Worked Problems in Nanobody Design Against Glutathione S-Transferase

How does a small binder hold a helical surface where greasy patches sit right beside charged ones? Oily side chains must cover the first without burying the second unpaired. The target here is an amniote glutathione S-transferase, an enzyme family that couples glutathione to other molecules. The binder is a nanobody, a single antibody domain that makes contact mainly through three loops, CDR1 to CDR3. No laboratory measurements lie behind this text: structures and binding outcomes alike are computed predictions.

Target sequence: MQGRDIISLYTFERNNPKHSQVFSGHSLPRHLARTYGLYGKDQREAALLDMVNDGVEDLRLKYIQLIYQNYESGKAAYVEALPGQLRPFENLLSKNHGGKAFIVGDHISFADYNLVELMRNHLVLAAGCLASCPLLAAYVERVSARPHLRTYLESAAHCDRPINGNGKQ
Starting nanobody sequence: QVQLQESGGGLVQAGGSLRLSCAASGSISGLNYLGWYRQAPGKLRELVAAILRSGTKYYADSVKGRFTISRDNAKNTVYLQMNSLKAEDTAVYYCNAYRFGGSGLDLYWGQGTQVTVSS

A model of the two together, with the target as the first chain:
């Protein structure tokens, strides 16, 4: 099993409360990230990656609440609020090689895969949600185009899997 | 807006201990990252220790096993316990924090406190 497959499965389970356990984004992603070299170059980067991943998970919890608890009545307000919720990630990218590198540092990390997966789910929810975040939009495309991830994203294993356990998206 | 103020620096003999404190002007429970950095003359500022909202802690290799970061949310204070001090630990120590919020990423720095370790 390749490391990207493990990270993608981890991300899918966090979107499914029926299958979820209480996850610390720090414990599961850090173990996988260390095994596959996806945890930054030093302790400074590791701490920043875990901080960013906390921010990704904060947004994921709001997304899960929308999907599973008030999709019909809450979707319009959720989508209207998205630009403000996405701005910290746009700002982090802008401070790292003008957004042409990764969320932290010069190498891809577990936080990049987690963020990109969450952004792709949001693009299904609201196709134009990245319009005010051009660096984030380009980043999502660039990471999704990486050969091993692209192969997975185009596979039946990914394409046939529902985004969320209740079928809403 | 969060303001950070360090205290507890000073002169100490090698092998000794100091505890640095960083008092925040507001609640630290909502801050995503609290850290200690240091800067020796002529060198770049470097990470010493960090503690995340989750309680997860990080240490530079040069201080691991000797320094401990901790936080007290009720007192809005973050601490750095420095044991077995060495001459190379001499530096100005800075507290910092990050908050995800509003329309961006907010970074806060303290003014620094001097630590001098004598042989």
């Amino acid at each position: 099993m390749q490391g990207r497959d493990i990270i993608s499965l981890y991300t899918f389970e966090r979107n499914n409360p029926k299958h979820s356990q209480v996850f610390s984004g720090h414990s599961l992603p850090r173990h996988l990230a260390r095994t596959y070299g996806l945890y930054g170059k030093d302790q400074r980067e590791a701490a920043l990656l875990d901080m960013v991943n906390d921010g990704v998970e904060d947004l994921r919890l709001k997304y899960i609440q929308l999907i599973y608890q008030n999709y019909e009545s809450g979707k319009a307000a959720y989508v209207e609020a998205l630009p403000g919720q996405l701005r910290p990630f746009e700002n982090l990218l802008s401070k790292n090689h003008g957004g042409k590198a990764f969320i932290v540092g010069d190498h891809i990390s577990f936080a990049d895969y987690n963020l990109v997966e969450l952004m792709r789910n949001h693009l299904v929810l609201a196709a134009g949600c990245l319009a005010s975040c051009p660096l984030l939009a380009a980043y999502v495309e660039r990471v999704s185009a990486r050969p091993h991830l692209r192969t997975y994203l185009e596979s039946a294993a990914h394409c046939d899997r529902p985004i969320n356990g209740n079928g809403k998206q | 807006q969060v303001q950070l103020q360090e205290s507890g620096g000073g002169l100490v003999q090698a092998g000794g201990s100091l505890r640095l404190s960083c008092a925040a002007s507001g609640s630290i429970s909502g801050l995503n990252y609290l850290g200690w950095y240091r800067q020796a003359p002529g060198k770049l500022r470097e990470l010493v220790a960090a503690i995340l909202r989750s309680g997860t802690k990080y240490y530079a290799d040069s201080v691991k096993g000797r320094f401990t970061i901790s936080r007290d949310n009720a007192k809005n204070t973050v601490y750095l316990q420095m044991n077995s001090l060495k001459a190379e630990d001499t530096a100005v120590y800075y507290c910092n924090a990050y908050r995800f919020g509003g329309s961006g990423l907010d970074l806060y720095w303290g003014q620094g406190t001097q630590v001098t370790v004598s042989s």

Numbers count along each chain as shown, not by an antibody scheme. On the target, Ala46, Ala47, Leu48, Met51, Val52, Pro88 and Leu92 form the greasy part, while Asp50, Asp54 and Asp58 supply negative charge. In the starting model, binder residues Tyr33, Leu52, Tyr58, Tyr98, Phe100 and Leu105 cover much of this surface, and binder Arg53 forms a salt bridge with target Asp58. Each variant below is compared with the working design, the best one so far.

1. Problem: Does p.Leu52Phe/Phe100Trp/Leu105Arg, one mutation in CDR2 and two in CDR3, make this binder stickier to the target?
Solution: No, it is predicted to be far less sticky, and the working design stays as it is. Before the change, Leu52 rests on target Asp50 and Met51, Phe100 fills a greasy area around Met51, Val52, Gly55 and Pro88, and Leu105 lies against Leu92. The variant has no reliably modelled pose, so its new contacts cannot be read. A charged arginine facing Leu92 is a plausible contributor, but the three mutations are not separated.

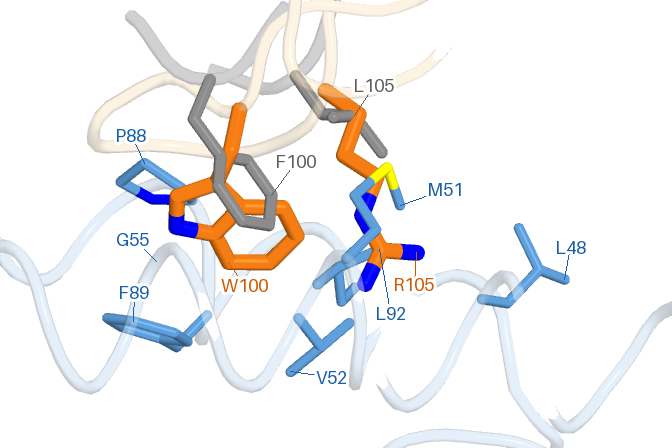
Phe100Trp and Leu105Arg, with the old side chains in gray, the new ones in orange and target residues, including Met51, Pro88 and Leu92, in blue. Each close-up shows one of several predicted models, with close polar atoms joined by dashes; the discussion ignores those that don't recur across predictions.

2. Problem: Tell me whether the p.Ser54Arg/Thr56Lys/Leu105Phe variant, with two mutations in CDR2 and one in CDR3, gains or loses affinity for the target.
Solution: It gains affinity, by prediction, and all three mutations enter the working design. Ser54 has no steady contact, whereas Arg54 forms salt bridges with target Asp54 and Asp58. Thr56 only grazes Arg30; Lys56 pairs with Asp50 and hydrogen-bonds to Tyr39, despite sitting near the like-charged Arg34. Phe105 keeps Leu92 and adds Met51 and Val52. Positive charge near aspartates probably helps, though the gain belongs to the set.

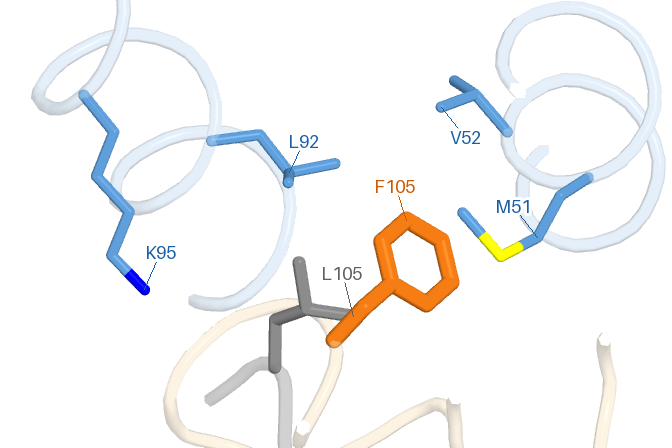
Leu105Phe beside target residues Met51, Val52, Leu92 and Lys95.

3. Problem: p.Ala50Val/Gly102Ile, one mutation at the edge of CDR2 and one in CDR3: keep or toss, binding-wise?
Solution: Toss; predicted binding worsens, and the working design is unchanged. Val50 actually packs against target Ala47, which Ala50 merely brushes. Gly102, however, gives up its backbone hydrogen bond to Asn91, and Ile102 makes only light contacts with Arg87, Pro88 and Asn91. Elsewhere, binder Leu52 loses Met51. Perhaps the added bulk disturbs the fit, but the pair does not show which mutation is responsible.

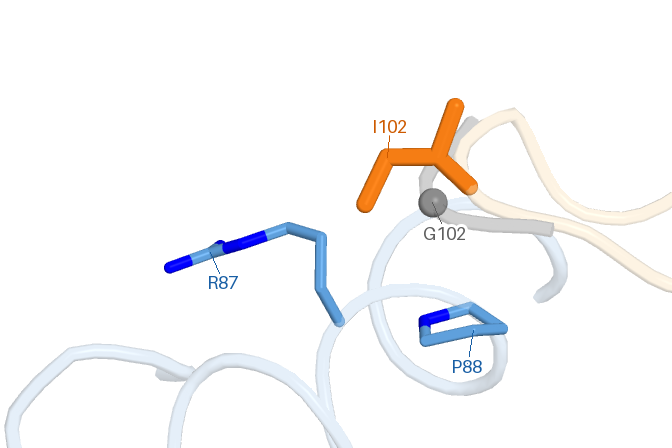
Gly102Ile beside target residues Arg87 and Pro88.

4. Problem: Is this binder a worse binder after p.Tyr33Asn, a single mutation in CDR1, than the working design is?
Solution: Yes, it is predicted to bind far worse, so Tyr33 stays. Tyr33 lies across target Ala47, Leu48 and Met51; Asn33 reaches only Met51. Binder Leu52 also loses Met51, and a new contact between Phe100 and Leu92 does not make up for this. The likely reason is that a short, polar side chain covers greasy surface poorly.

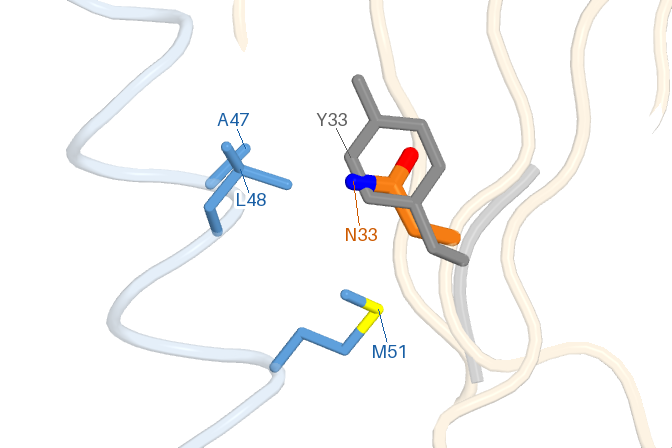
Tyr33Asn beside target residues Ala47, Leu48 and Met51.

5. Problem: Does the p.Gly104Ser variant, altered in CDR3, enhance binding of the binder to the target?
Solution: Yes, it enhances predicted binding, and Ser104 joins the working design. The contacts barely account for it. Gly104 lightly touches target Pro88, Asn91 and Leu92, while Ser104 keeps only the light touch on Pro88. Next door, Phe105 now also packs against Lys95. Whether that small shift produces the gain remains open.

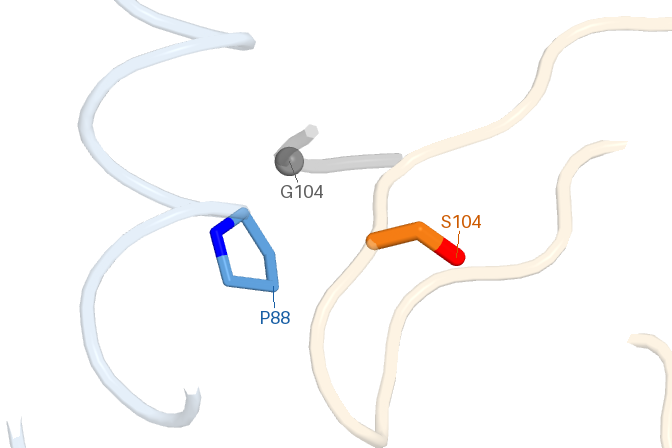
Gly104Ser beside target residue Pro88, with the old binder laid onto the new pose.

6. Problem: Hypothetically, would p.Arg54Tyr/Lys56Leu/Phe105Gln, two mutations in CDR2 and one in CDR3, make this binder worse at binding the target or better?
Solution: Worse, and by a large predicted margin; the working design keeps all three original residues. There, Arg54 pairs with target Asp54, Lys56 pairs with Asp50 and hydrogen-bonds to Tyr39, and Phe105 covers Met51, Pro88, Leu92 and Lys95. The variant's pose is too uncertain to show replacement contacts. Losing two positive charges near aspartates, along with a greasy ring, fits the drop, but the shares cannot be divided.

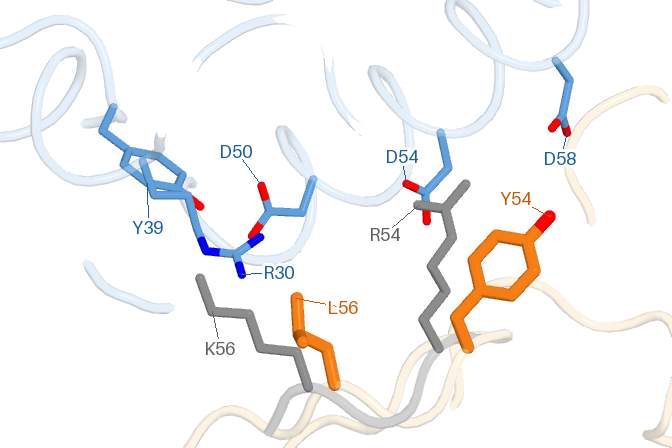
Lys56Leu and Arg54Tyr beside target residues Arg30, Tyr39, Asp50, Asp54 and Asp58.

7. Problem: Does p.Gly102Ser/Ser103Asn, a neighboring pair in CDR3, make this binder stickier to the target?
Solution: Yes, stickier, according to the prediction, and both mutations are carried forward. The new side chains do little themselves: Ser102 has no steady contact, and Asn103 lightly touches target Gly84, Arg87 and Asn91. The changes appear nearby. The backbones of Tyr59 and Phe105 now hydrogen-bond to Gln43 and Asn91, and Leu107 takes up packing on Lys95 as Phe105 gives it up. The pair may act indirectly, through the binder's shape.

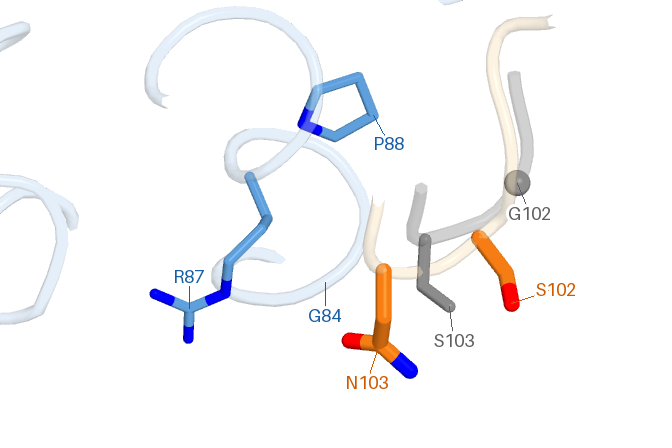
Ser103Asn and Gly102Ser beside target residues Gly84, Arg87 and Pro88.

8. Problem: Tell me whether the p.Tyr33Phe/Arg54Ser variant, mutated in CDR1 and CDR2, gains or loses affinity for the target.
Solution: Neither; predicted affinity is about unchanged, and the working design keeps Tyr33 and Arg54. Phe33 holds the same three target residues as Tyr33: Ala47, Leu48 and Met51. Arg54 now only grazes His26 and Asp54, so Ser54, with no steady contact, gives up little. Framework residue Leu47 loses Gln43. The ring at position 33 seems to matter more than its hydroxyl.

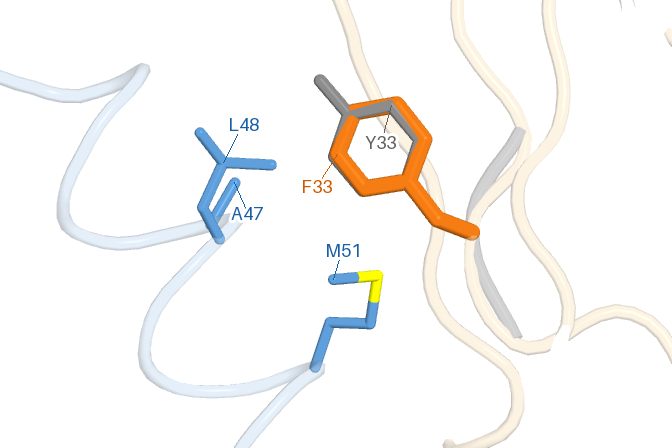
Tyr33Phe beside target residues Ala47, Leu48 and Met51.

9. Problem: p.Tyr58Glu, a single mutation in CDR2: keep or toss, binding-wise?
Solution: Toss; predicted binding worsens greatly, and Tyr58 remains. Tyr58 packs on target Ala46, Ala47 and Asp50 and hydrogen-bonds to Asp50. With Glu58 the model finds no dependable pose, so no new contacts can be described. The probable trouble is negative charge placed near Asp50, which is also negative.

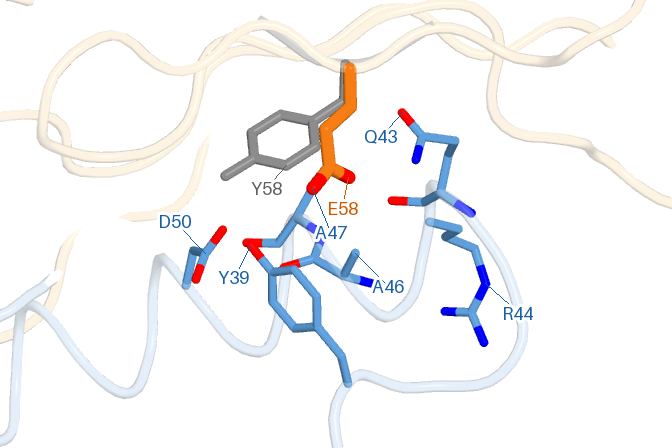
Tyr58Glu, laid onto the earlier design's pose, beside target residues including Gln43, Ala46, Ala47 and Asp50.

10. Problem: Is this binder a worse binder after p.Leu52Ala/Phe100Tyr, one mutation in CDR2 and one in CDR3, than the working design is?
Solution: Yes, it is predicted to bind far worse, and neither mutation is adopted. Leu52 packs on target Asp50 and Met51, and Phe100 spans Met51, Val52, Gly55, Pro88, Phe89 and Leu92. The variant lacks a trustworthy pose. Alanine offers less greasy surface than leucine, which may contribute, but the effect of Tyr100 cannot be separated from it.

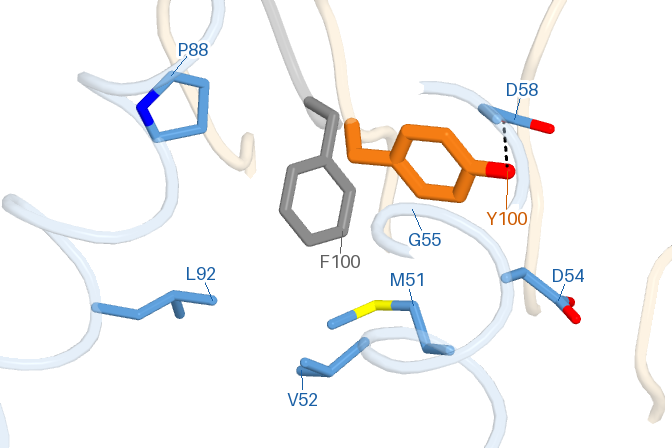
Phe100Tyr beside target residues including Met51, Val52, Pro88 and Leu92.

11. Problem: Does the p.Tyr58Met variant, altered in CDR2, enhance binding of the binder to the target?
Solution: No, it reduces predicted binding, so Tyr58 stays in the working design. Met58 still packs on target Ala46 and Ala47 but loses both the packing and the hydrogen bond at Asp50. Greasy contact alone apparently does not replace tyrosine's mix of ring and polar group.

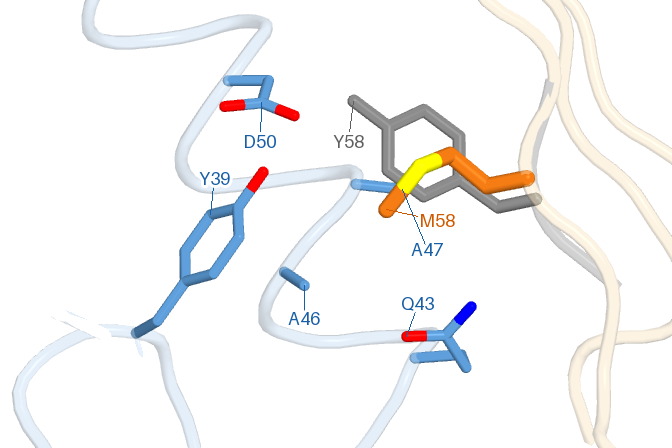
Tyr58Met beside target residues Tyr39, Gln43, Ala46, Ala47 and Asp50.

12. Problem: Hypothetically, would p.Tyr98Arg, a single mutation in CDR3, make this binder worse at binding the target or better?
Solution: Neither, to any clear degree, in the prediction; the working design keeps Tyr98. Arg98 packs on the same target residues, Leu48 and Met51, presumably through the carbon chain that leads to its charge. Elsewhere, Asn103 gains a hydrogen bond to Arg87 while Leu107 loses Lys95.

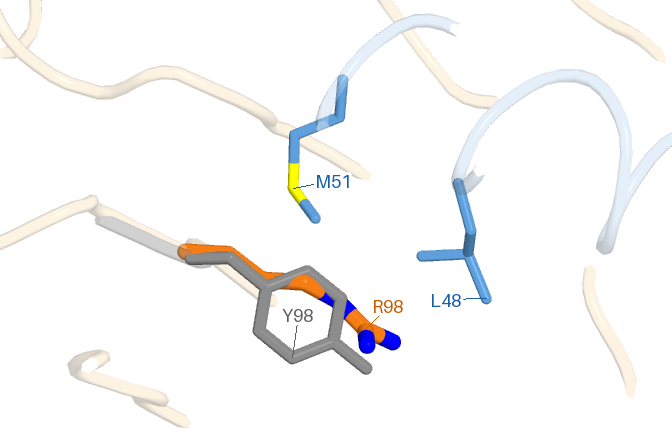
Tyr98Arg beside target residues Leu48 and Met51.

13. Problem: Does p.Phe100Met/Phe105Leu, a double mutation in CDR3, make this binder stickier to the target?
Solution: No, about equally sticky by prediction, and both phenylalanines stay. Met100 retains target Met51, Gly55, Pro88 and Phe89 but drops Val52 and Leu92. Leu105 keeps Pro88 and Leu92 and adds Asn91 and Lys95, while losing Met51 and the backbone hydrogen bond to Asn91. Leu107 also leaves Lys95. Both replacements are still greasy, which probably preserves much of the fit.

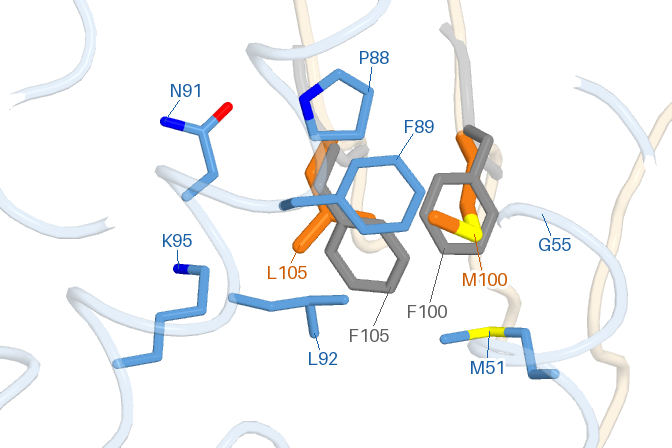
Phe100Met and Phe105Leu beside target residues including Met51, Pro88, Phe89, Leu92 and Lys95.

14. Problem: Tell me whether the p.Tyr58His variant, altered in CDR2, gains or loses affinity for the target.
Solution: Neither; predicted affinity is about the same, and the working design retains Tyr58. His58 still packs on target Ala46 and Ala47 and hydrogen-bonds to Asp50, adding a hydrogen bond to Gln43. In exchange, the backbone of Tyr59 loses its own bond to Gln43. Histidine, like tyrosine, joins a ring to polar character, a likely reason it is tolerated.

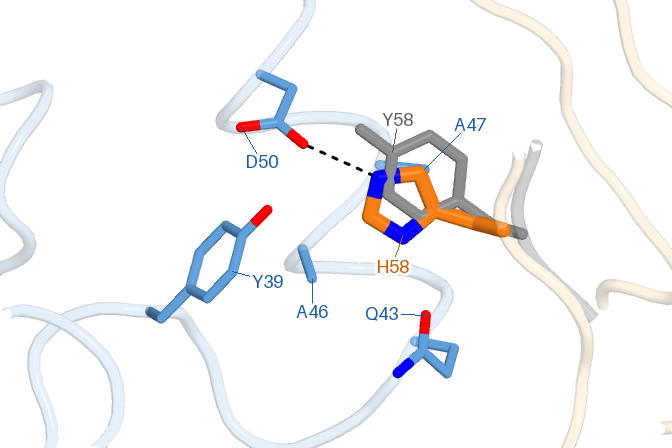
Tyr58His beside target residues Tyr39, Gln43, Ala46, Ala47 and Asp50.

15. Problem: p.Leu52Ile/Tyr59Val/Asn103Tyr, two mutations in CDR2 and one in CDR3: keep or toss, binding-wise?
Solution: Either; predicted binding is about unaffected, and the working design is not altered. Ile52 packs on target Asp50 and Met51 just as Leu52 does, and Val59 keeps the hydrogen bond to Gln43 because the backbone makes it. Tyr103 adds packing on Gly84. Arg54 now packs on Asp54 but also sits near like-charged Arg30. Leucine and isoleucine are similar in size and greasiness, which fits the unchanged contacts at position 52.

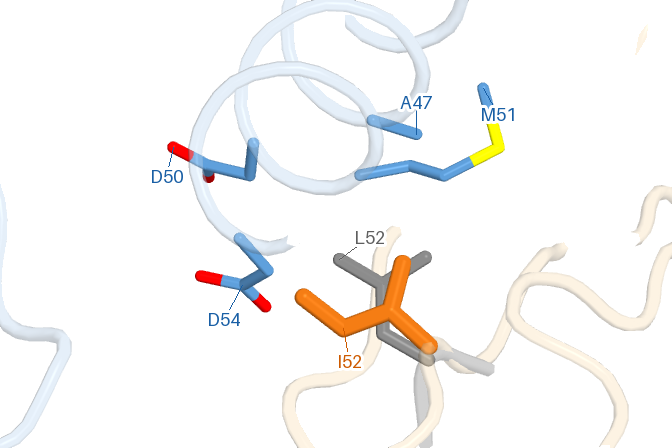
Leu52Ile beside target residues Ala47, Asp50, Met51 and Asp54.

The best design overall is therefore the one reached with p.Gly102Ser/Ser103Asn. Relative to the start it carries Ser54Arg, Thr56Lys, Gly102Ser, Ser103Asn, Gly104Ser and Leu105Phe, and it is predicted to bind far better.

Final nanobody sequence: QVQLQESGGGLVQAGGSLRLSCAASGSISGLNYLGWYRQAPGKLRELVAAILRRGKKYYADSVKGRFTISRDNAKNTVYLQMNSLKAEDTAVYYCNAYRFGSNSFDLYWGQGTQVTVSS

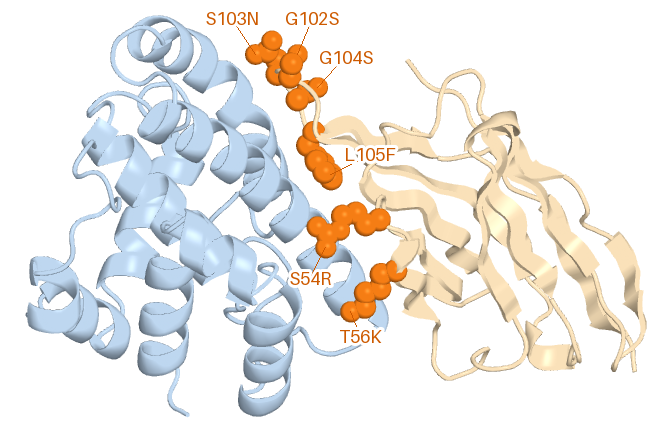
The whole final complex, with the target in pale blue, the binder in pale orange and the side chains that differ from the start as orange spheres.

What does this target want from a binder? The predictions favor an aromatic ring at position 33, over target Ala47, Leu48 and Met51: tyrosine and, alongside Arg54Ser, phenylalanine serve, while asparagine fails badly. Position 58 favors a ring with polar character that can reach Asp50. Tyrosine and histidine suit it, methionine is worse, and glutamate is much worse.

Positions 52, 100 and 105 favor greasy side chains. Leucine or isoleucine works at 52, phenylalanine or methionine at 100, and phenylalanine or leucine at 105, although the alternatives were tried only in combinations. Avoiding arginine or glutamine at 105 and alanine at 52 is sensible but less certain, since each appears only in a failing group. Position 98 is more forgiving, accepting tyrosine or arginine.

Near the target's aspartates, positive charge is favored: Arg53 pairs with Asp58, and Lys56 with Asp50. Arg54 looks less essential, since serine there, paired with Tyr33Phe, costs little. From 102 to 104, the small polar set Ser-Asn-Ser is favored, though contacts explain its benefit poorly, and bulky isoleucine at 102 is suspect only as part of a pair.